# Side-chain edits in a minibinder against Immunity protein 10

A glycine lies exposed in a β-strand of Immunity protein 10 from Pseudomonas, at a site where hydrophobic strand residues are bordered by acidic loops. The starting design, a helical minibinder of 68 residues, met this site mainly through its first and third helices.

Target sequence: MDNKFTAICFNSSREEDALIVGFADSHDEPSEFIILQRSDEIDDQDEDLGQDTYYVEVGSPGVAGYGGLKKVEIFVDKVVFSFVEAYGWVQSLNSVQVNISSSVVESEEIFLALNDVFMGEVTLLRY

Starting binder sequence: MSEEEYREEVRHAMKQIRIIAKALEAGGVDPAIVQEVLDLAEKVGRGEMAIEEGMRRARRIYFSYLAN

All structures and effects on binding described here were predicted by computation, and none was measured experimentally. Each round edited the best design so far, called the parent, and was judged against it. Edited residues always belong to the binder.

## Helix 1 and the end of helix 3

Round 1 tested Gln16Asn + Ala26Lys, both in helix 1. Gln16 had packed against target Gln37 and Tyr55, with hydrogen bonds from its backbone to Gln37 and from its side chain to target Tyr66. Ala26 had rested on target Glu15. The pair was predicted to be helpful and became the parent. Asn16 kept the packing and backbone bond but lost the bond to Tyr66, while Lys26 added contact with target Ala18 and a salt bridge to target Asp17. A positive charge plausibly suited this acidic loop, although neither edit was tested alone.

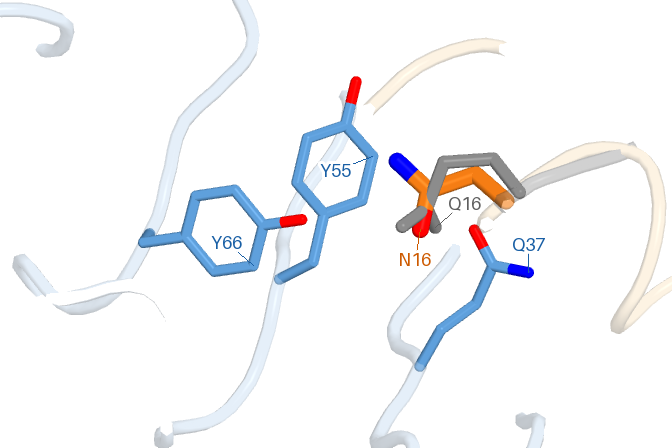
Gln16Asn beside target Gln37, Tyr55 and Tyr66, with the old side chain in gray, the new one in orange and target residues in blue. Dashes in these pictures mark polar contacts in a single prediction; only those that persist from model to model count as bonds in the text.

Round 2 combined Ile20Thr + Ser64Lys. The binder's Ile20, in helix 1, had only grazed target Ile20 and Gln37. Ser64, in helix 3, had bonded to the backbone of target His27 through both its own backbone and its hydroxyl. A large reduction in affinity was expected. Lys64 kept only the bond between backbones, and Thr20 just brushed target Ile20. Losing the serine hydroxyl may have mattered, but so may the more polar residue at position 20.

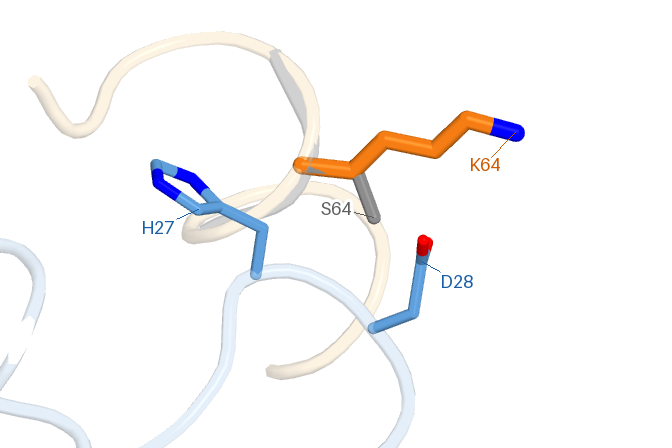
Ser64Lys near target His27 and Asp28.

Round 3 made the single edit Lys22Leu in helix 1, where the lysine had lain against target Asp17 and formed a salt bridge with target Glu41. This was predicted to be harmful. Leucine packed against target Asp17 and Ala18, but hydrophobic contact apparently could not make up for the lost charge pair.

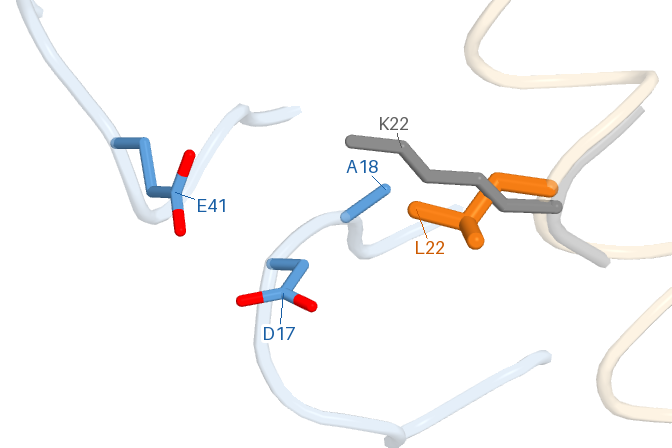
Lys22Leu among target Asp17, Ala18 and Glu41.

In round 4, Lys22Glu replaced the same lysine, the partner of target Glu41. It too was expected to reduce affinity. The glutamate made no salt bridge and brought a negative charge close to target Asp17. Taken with the leucine result, this suggested that the acidic surroundings favored a cation.

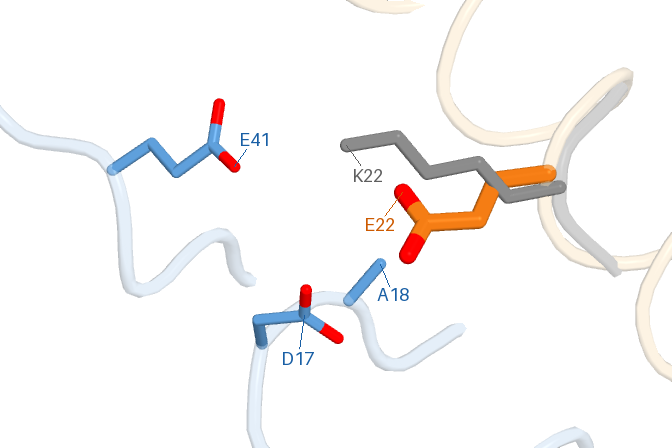
Lys22Glu with target Asp17, Ala18 and Glu41.

Round 5 paired Lys15Asn + Ala67Gln. Lys15, in helix 1, had formed a salt bridge with target Asp46, and Ala67, in the tail after helix 3, had sat against target Cys9. The combination was predicted to be very harmful. Asn15 found no stable partner, and binder Arg11 lost its hold on target Gln45. Gln67 left Cys9 to pack and hydrogen-bond with target His27. Either the missing salt bridge or the larger tail residue could have been responsible.

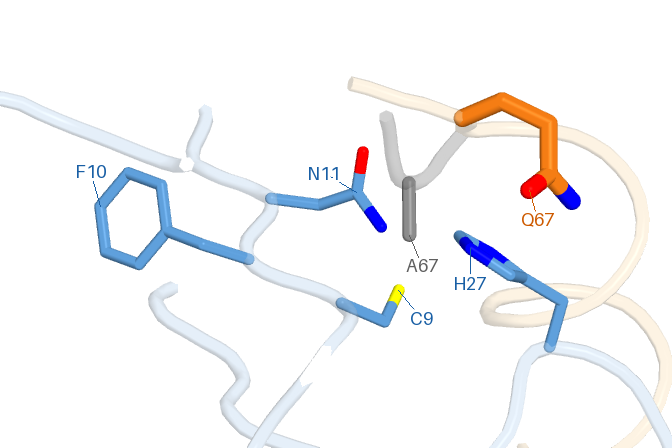
Ala67Gln near target Cys9, Phe10, Asn11 and His27.

Round 6 introduced Ile19Leu + Ala23Leu in helix 1. Ile19 had packed against target Ala18, Gln37 and Ser39, whereas Ala23 had lain at the edge of contact with target Ser13, Ala18 and Ile20. Affinity was expected to fall sharply. Leu19 retained only Ala18, while Leu23 pressed against target Ser13, Arg14, Glu15 and Ile20. Binder Lys22 and Lys26 both lost their salt bridges, so the new side chains may have nudged the helix out of place.

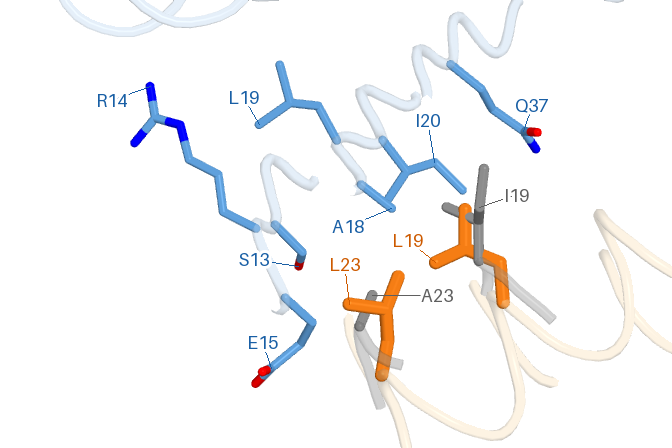
Ile19Leu + Ala23Leu with target Ser13, Arg14, Glu15, Ala18, Ile20 and Gln37.

## The strand surface and its margins

Round 7 tested Asn16His + Arg59His. Asn16 had lain against target Gln37 and Tyr55, with a backbone bond to the former. Arg59, in helix 3, had stretched over target Phe33 and Ile35 and paired with target Glu57. The edits were predicted to be very harmful, and the binder could not be placed reliably, leaving no contacts to interpret. Histidine is bulkier than asparagine and, unlike arginine, is short and usually uncharged, so either site might have suffered.

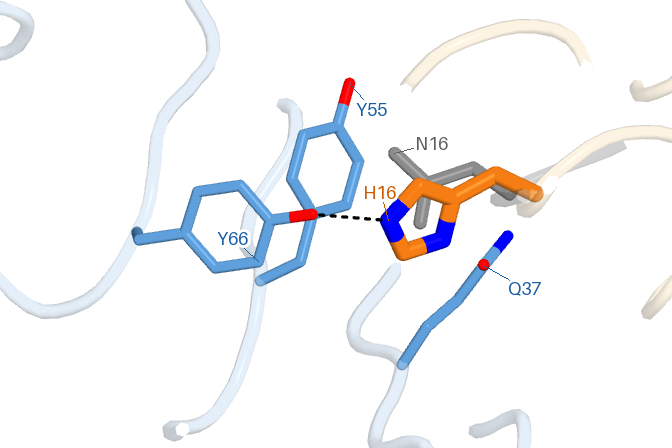
Asn16His with target Gln37, Tyr55 and Tyr66.

Round 8 examined Glu8Gln, early in helix 1, where glutamate had packed against target Leu49. The edit was predicted to be harmless, with essentially no change, and the parent was retained. Glutamine kept that contact and also touched target Gln45. The negative charge thus seemed to matter little here.

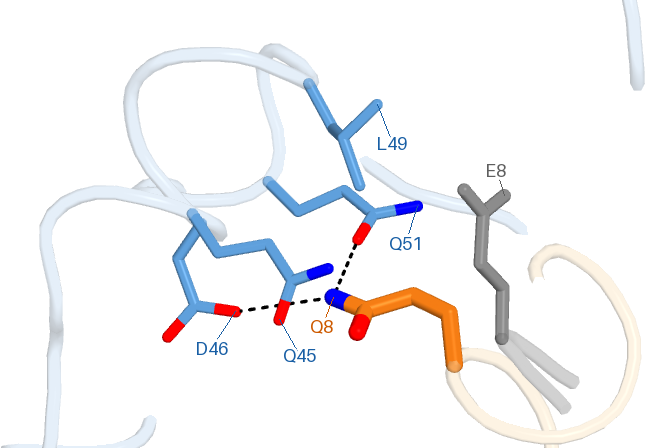
Glu8Gln near target Gln45, Asp46, Leu49 and Gln51.

Round 9 combined Arg60Lys + Ala67Phe. Arg60, in helix 3, had bonded to the backbone of target Asp28 and formed a salt bridge with target Glu29, while Ala67 had touched target Cys9. A severe loss of affinity was expected, and no trustworthy binding arrangement emerged. The phenyl ring may have been too large for the space beside Cys9, though losing arginine's wider hydrogen-bonding capacity could also have contributed.

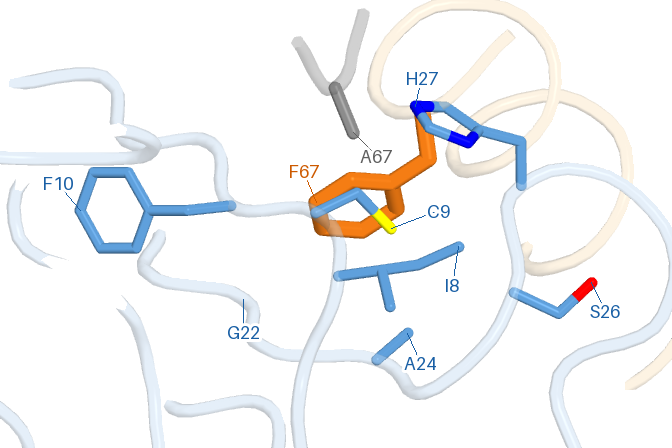
Ala67Phe, laid onto the parent's pose, with target Cys9, Phe10, Gly22, Ala24 and His27.

In round 10, His12Ala shortened a helix 1 side chain that had packed against target Gln51 and Tyr66. This was expected to enhance affinity, and the variant became the parent. Ala12 touched only Tyr66. Elsewhere, binder Asn16 gained a hydrogen bond to target Tyr66, binder Met55 settled against target Tyr55, and binder Arg56 paired with target Glu29, although binder Arg60 lost its bond to target Asp28. Removing the ring may have let neighboring residues fit more closely.

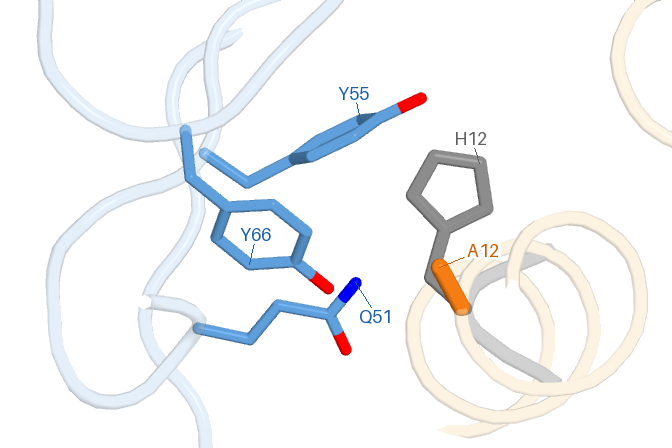
His12Ala beside target Gln51, Tyr55 and Tyr66.

Round 11 tested Glu8Arg + Arg11Gln in helix 1. Glu8 had rested on target Leu49. Arg11 had formed salt bridges with target Asp43 and Asp46 and had packed and hydrogen-bonded with target Gln45. The predicted effect was harmful. Arg8 stayed on Leu49 and bonded through its backbone to target Gln51, but Gln11 made only a glancing contact with Gln51. An arginine at position 8 did not restore the lost salt bridges, which suggested that the placement of the charge mattered.

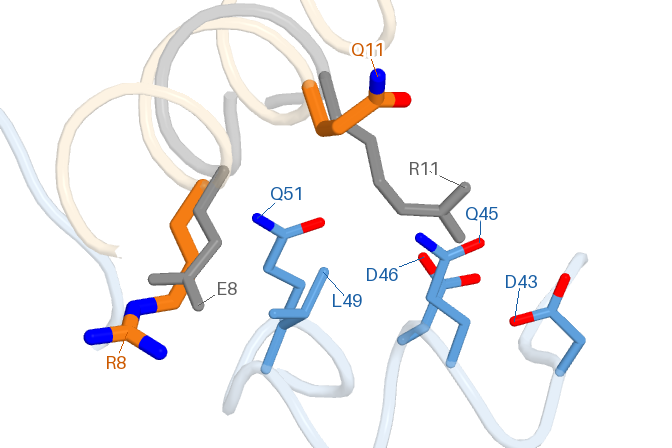
Glu8Arg + Arg11Gln with target Asp43, Gln45, Asp46, Leu49 and Gln51.

## The binder's tail and the middle of helix 1

Round 12 changed only the alanine against target Cys9, through Ala67Leu. This was predicted to be strongly harmful. Leucine reached target Cys9, Phe10 and Asn11, but binder Tyr62 lost its bond to the Asn11 backbone and binder Arg56 parted from target Glu29. The added bulk probably disturbed the seating of helix 3, a reading consistent with the paired variants that carried glutamine or phenylalanine here.

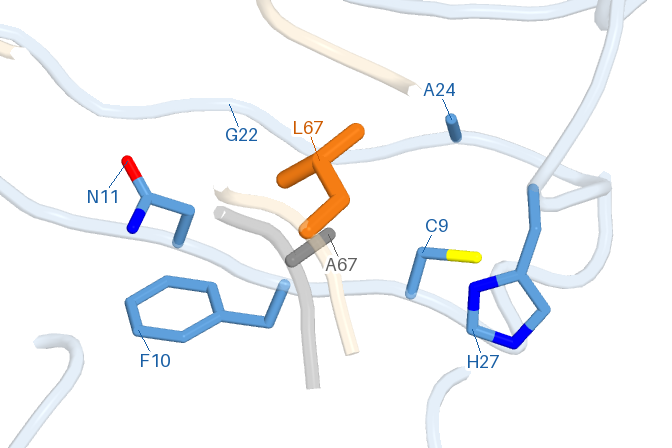
Ala67Leu among target Cys9, Phe10, Asn11, Gly22, Ala24 and His27.

Round 13 made Asn16Asp. The asparagine had packed against target Gln37 and Tyr55, with hydrogen bonds to Gln37 from its backbone and to target Tyr66 from its side chain. Affinity was expected to drop greatly. Aspartate preserved those bonds but no longer packed against Gln37, and the salt bridges of binder Lys26 and Arg56 disappeared. Since the shape hardly changed, the likely cost was sheltering a negative charge against an already acidic target.

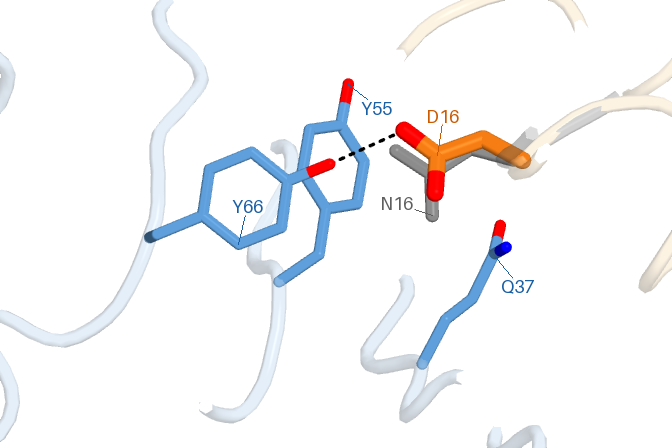
Asn16Asp beside target Gln37, Tyr55 and Tyr66.

Round 14 paired Leu66Gln + Asn68Arg. Leu66, at the end of helix 3, had packed against target Asn11 and bonded to it through the binder's backbone. The terminal Asn68 had bonded to the backbones of target Phe10 and Val104. Together the edits were predicted to be harmful. Gln66 kept only the packing, and Arg68 exchanged its hydrogen bonds for a salt bridge with target Glu109. Binder Tyr62 also lost its contacts with target Gly22, so the new charge pair may have come at the expense of a close fit along the strands.

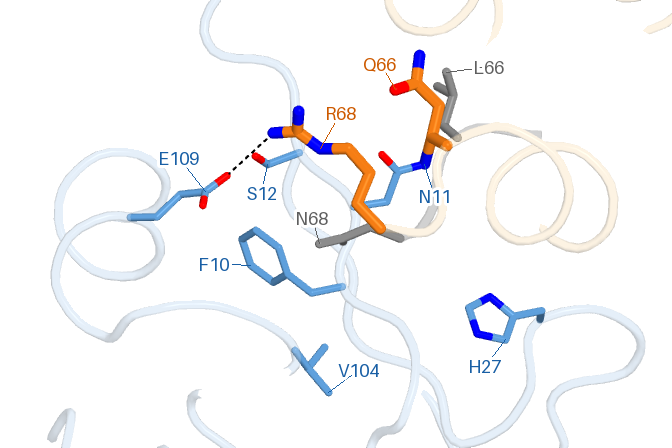
Leu66Gln + Asn68Arg with target Phe10, Asn11, Ser12, His27, Val104 and Glu109.

In round 15, Ala23Tyr replaced the alanine that had faintly contacted target Ser13, Ala18 and Ile20. The edit was predicted to be very harmful. Tyrosine hydrogen-bonded to target Asn11 and packed against it and target Ser12, Ser13 and Ile20. However, binder Ser64, Leu66 and Asn68 lost interactions with target His27, Asn11 and Phe10, respectively. As may have happened with leucine here, a large side chain seemed to gain local contact while disrupting the fit elsewhere.

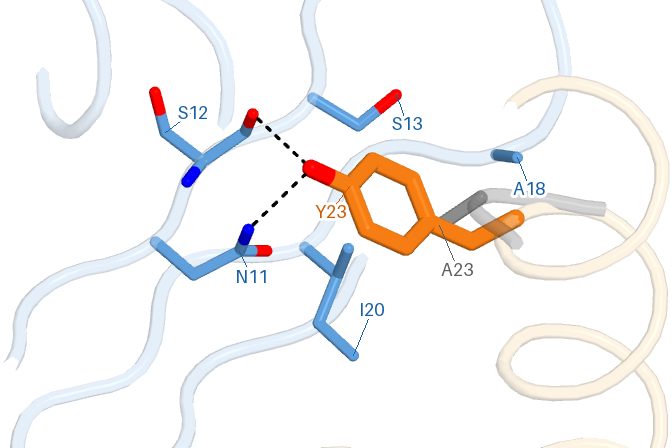
Ala23Tyr among target Asn11, Ser12, Ser13, Ala18 and Ile20.

## Helix 3 and the start of helix 1

Round 16 tested Ala12Val + Arg59His. Ala12 had touched target Tyr66, and Arg59 had covered target Phe33 and Ile35 while pairing with target Glu57. A large loss of affinity was expected, and the binder's position was too uncertain to assign contacts. This echoed round 7 and cast suspicion on the shared histidine at position 59. That edit was never isolated, however, and a branched valine might also have crowded position 12.

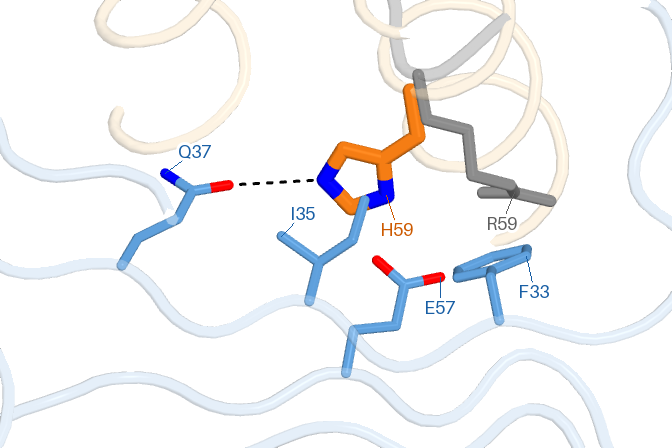
Arg59His near target Phe33, Ile35, Gln37 and Glu57.

Round 17 examined Phe63Met in helix 3. The ring had nestled among target Gly22, Phe23, Ala24, His27, Pro30, Phe33 and Ile35. Its replacement was predicted to be highly harmful. Methionine reached only Gly22, Ala24 and Ile35, and binder Tyr62 lost its bond to the backbone of target Asn11. A slender, flexible chain apparently could not fill this pocket as a broad aromatic ring did.

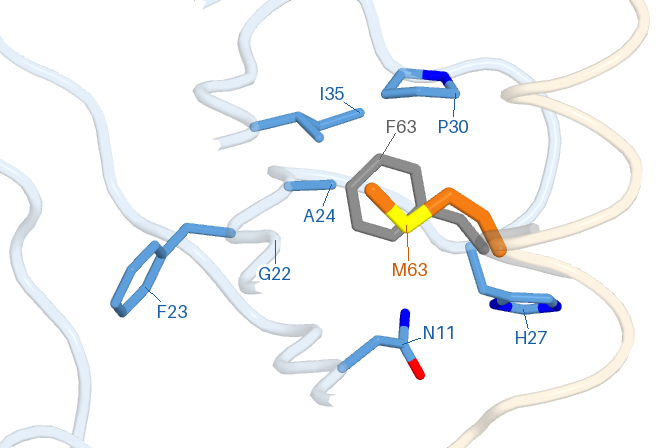
Phe63Met with target Asn11, Gly22, Phe23, Ala24, His27, Pro30 and Ile35.

Round 18 combined Glu8Ile + Met55Lys. Glu8 had lain against target Leu49, and Met55, in helix 3, against target Tyr55 and Glu57. The pair was expected to enhance affinity and was carried forward. Ile8 gave Leu49 a hydrophobic partner, and Lys55 hydrogen-bonded to target Tyr55. Binder Asn16 gained a side-chain bond to target Gln37, though binder Glu52 now lay near the like charge of target Glu57. Better nonpolar packing and a cation near an acidic patch were both plausible benefits, but their shares could not be separated.

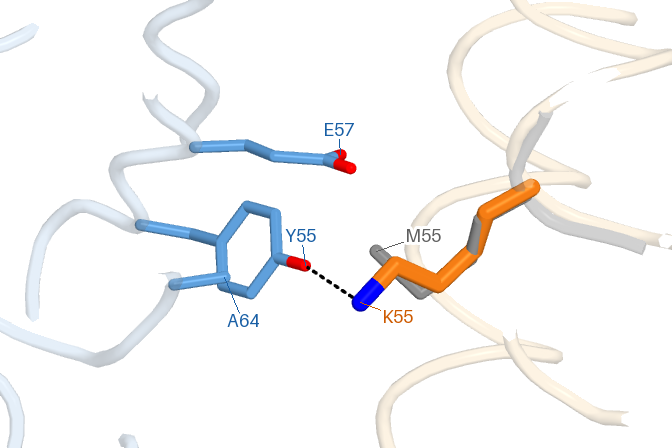
Met55Lys beside target Tyr55, Glu57 and Ala64.

## The whole interface

The best design overall came from round 18 and carried Glu8Ile + His12Ala + Gln16Asn + Ala26Lys + Met55Lys. Its interface was modelled with confidence, and it was expected to bind far better than the starting design.

Final binder sequence: MSEEEYRIEVRAAMKNIRIIAKALEKGGVDPAIVQEVLDLAEKVGRGEMAIEEGKRRARRIYFSYLAN

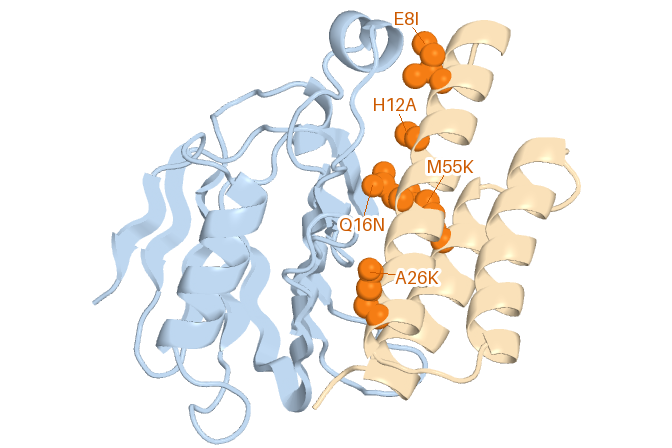
The final complex, with the target in pale blue, the binder in pale orange and side chains that differ from the start as orange spheres.

The predictions favored an aromatic core over target Gly22, with binder Phe63 filling the pocket lined by target Ala24, Pro30 and Ile35. Binder Tyr62, never edited, bonded beside it to target Asn11 and Gly22. They also favored alanine at binder positions 12, 23 and 67, and a compact neutral amide at 16 against target Gln37, Tyr55 and Tyr66. Paired edits gave less direct support for Ile8 on target Leu49, Ile19 on target Ala18 and Gln37, and the hydrogen bonds of binder Ser64 and Asn68 to the target's backbone.

Around this core, the predictions favored positive residues: binder Arg11 and Lys15 toward target Asp46, Lys26 toward target Asp17, Arg59 toward target Glu57, Arg60 toward target Glu29, and Lys55 by target Tyr55. These too were tested only in pairs. Binder Lys22 was preferred to both replacements, although it made no steady contact in the final model. The changes to avoid were acidic residues at binder positions 16 and 22, loss of the ring at 63, and bulk at 23 or 67, even where a larger side chain added contacts.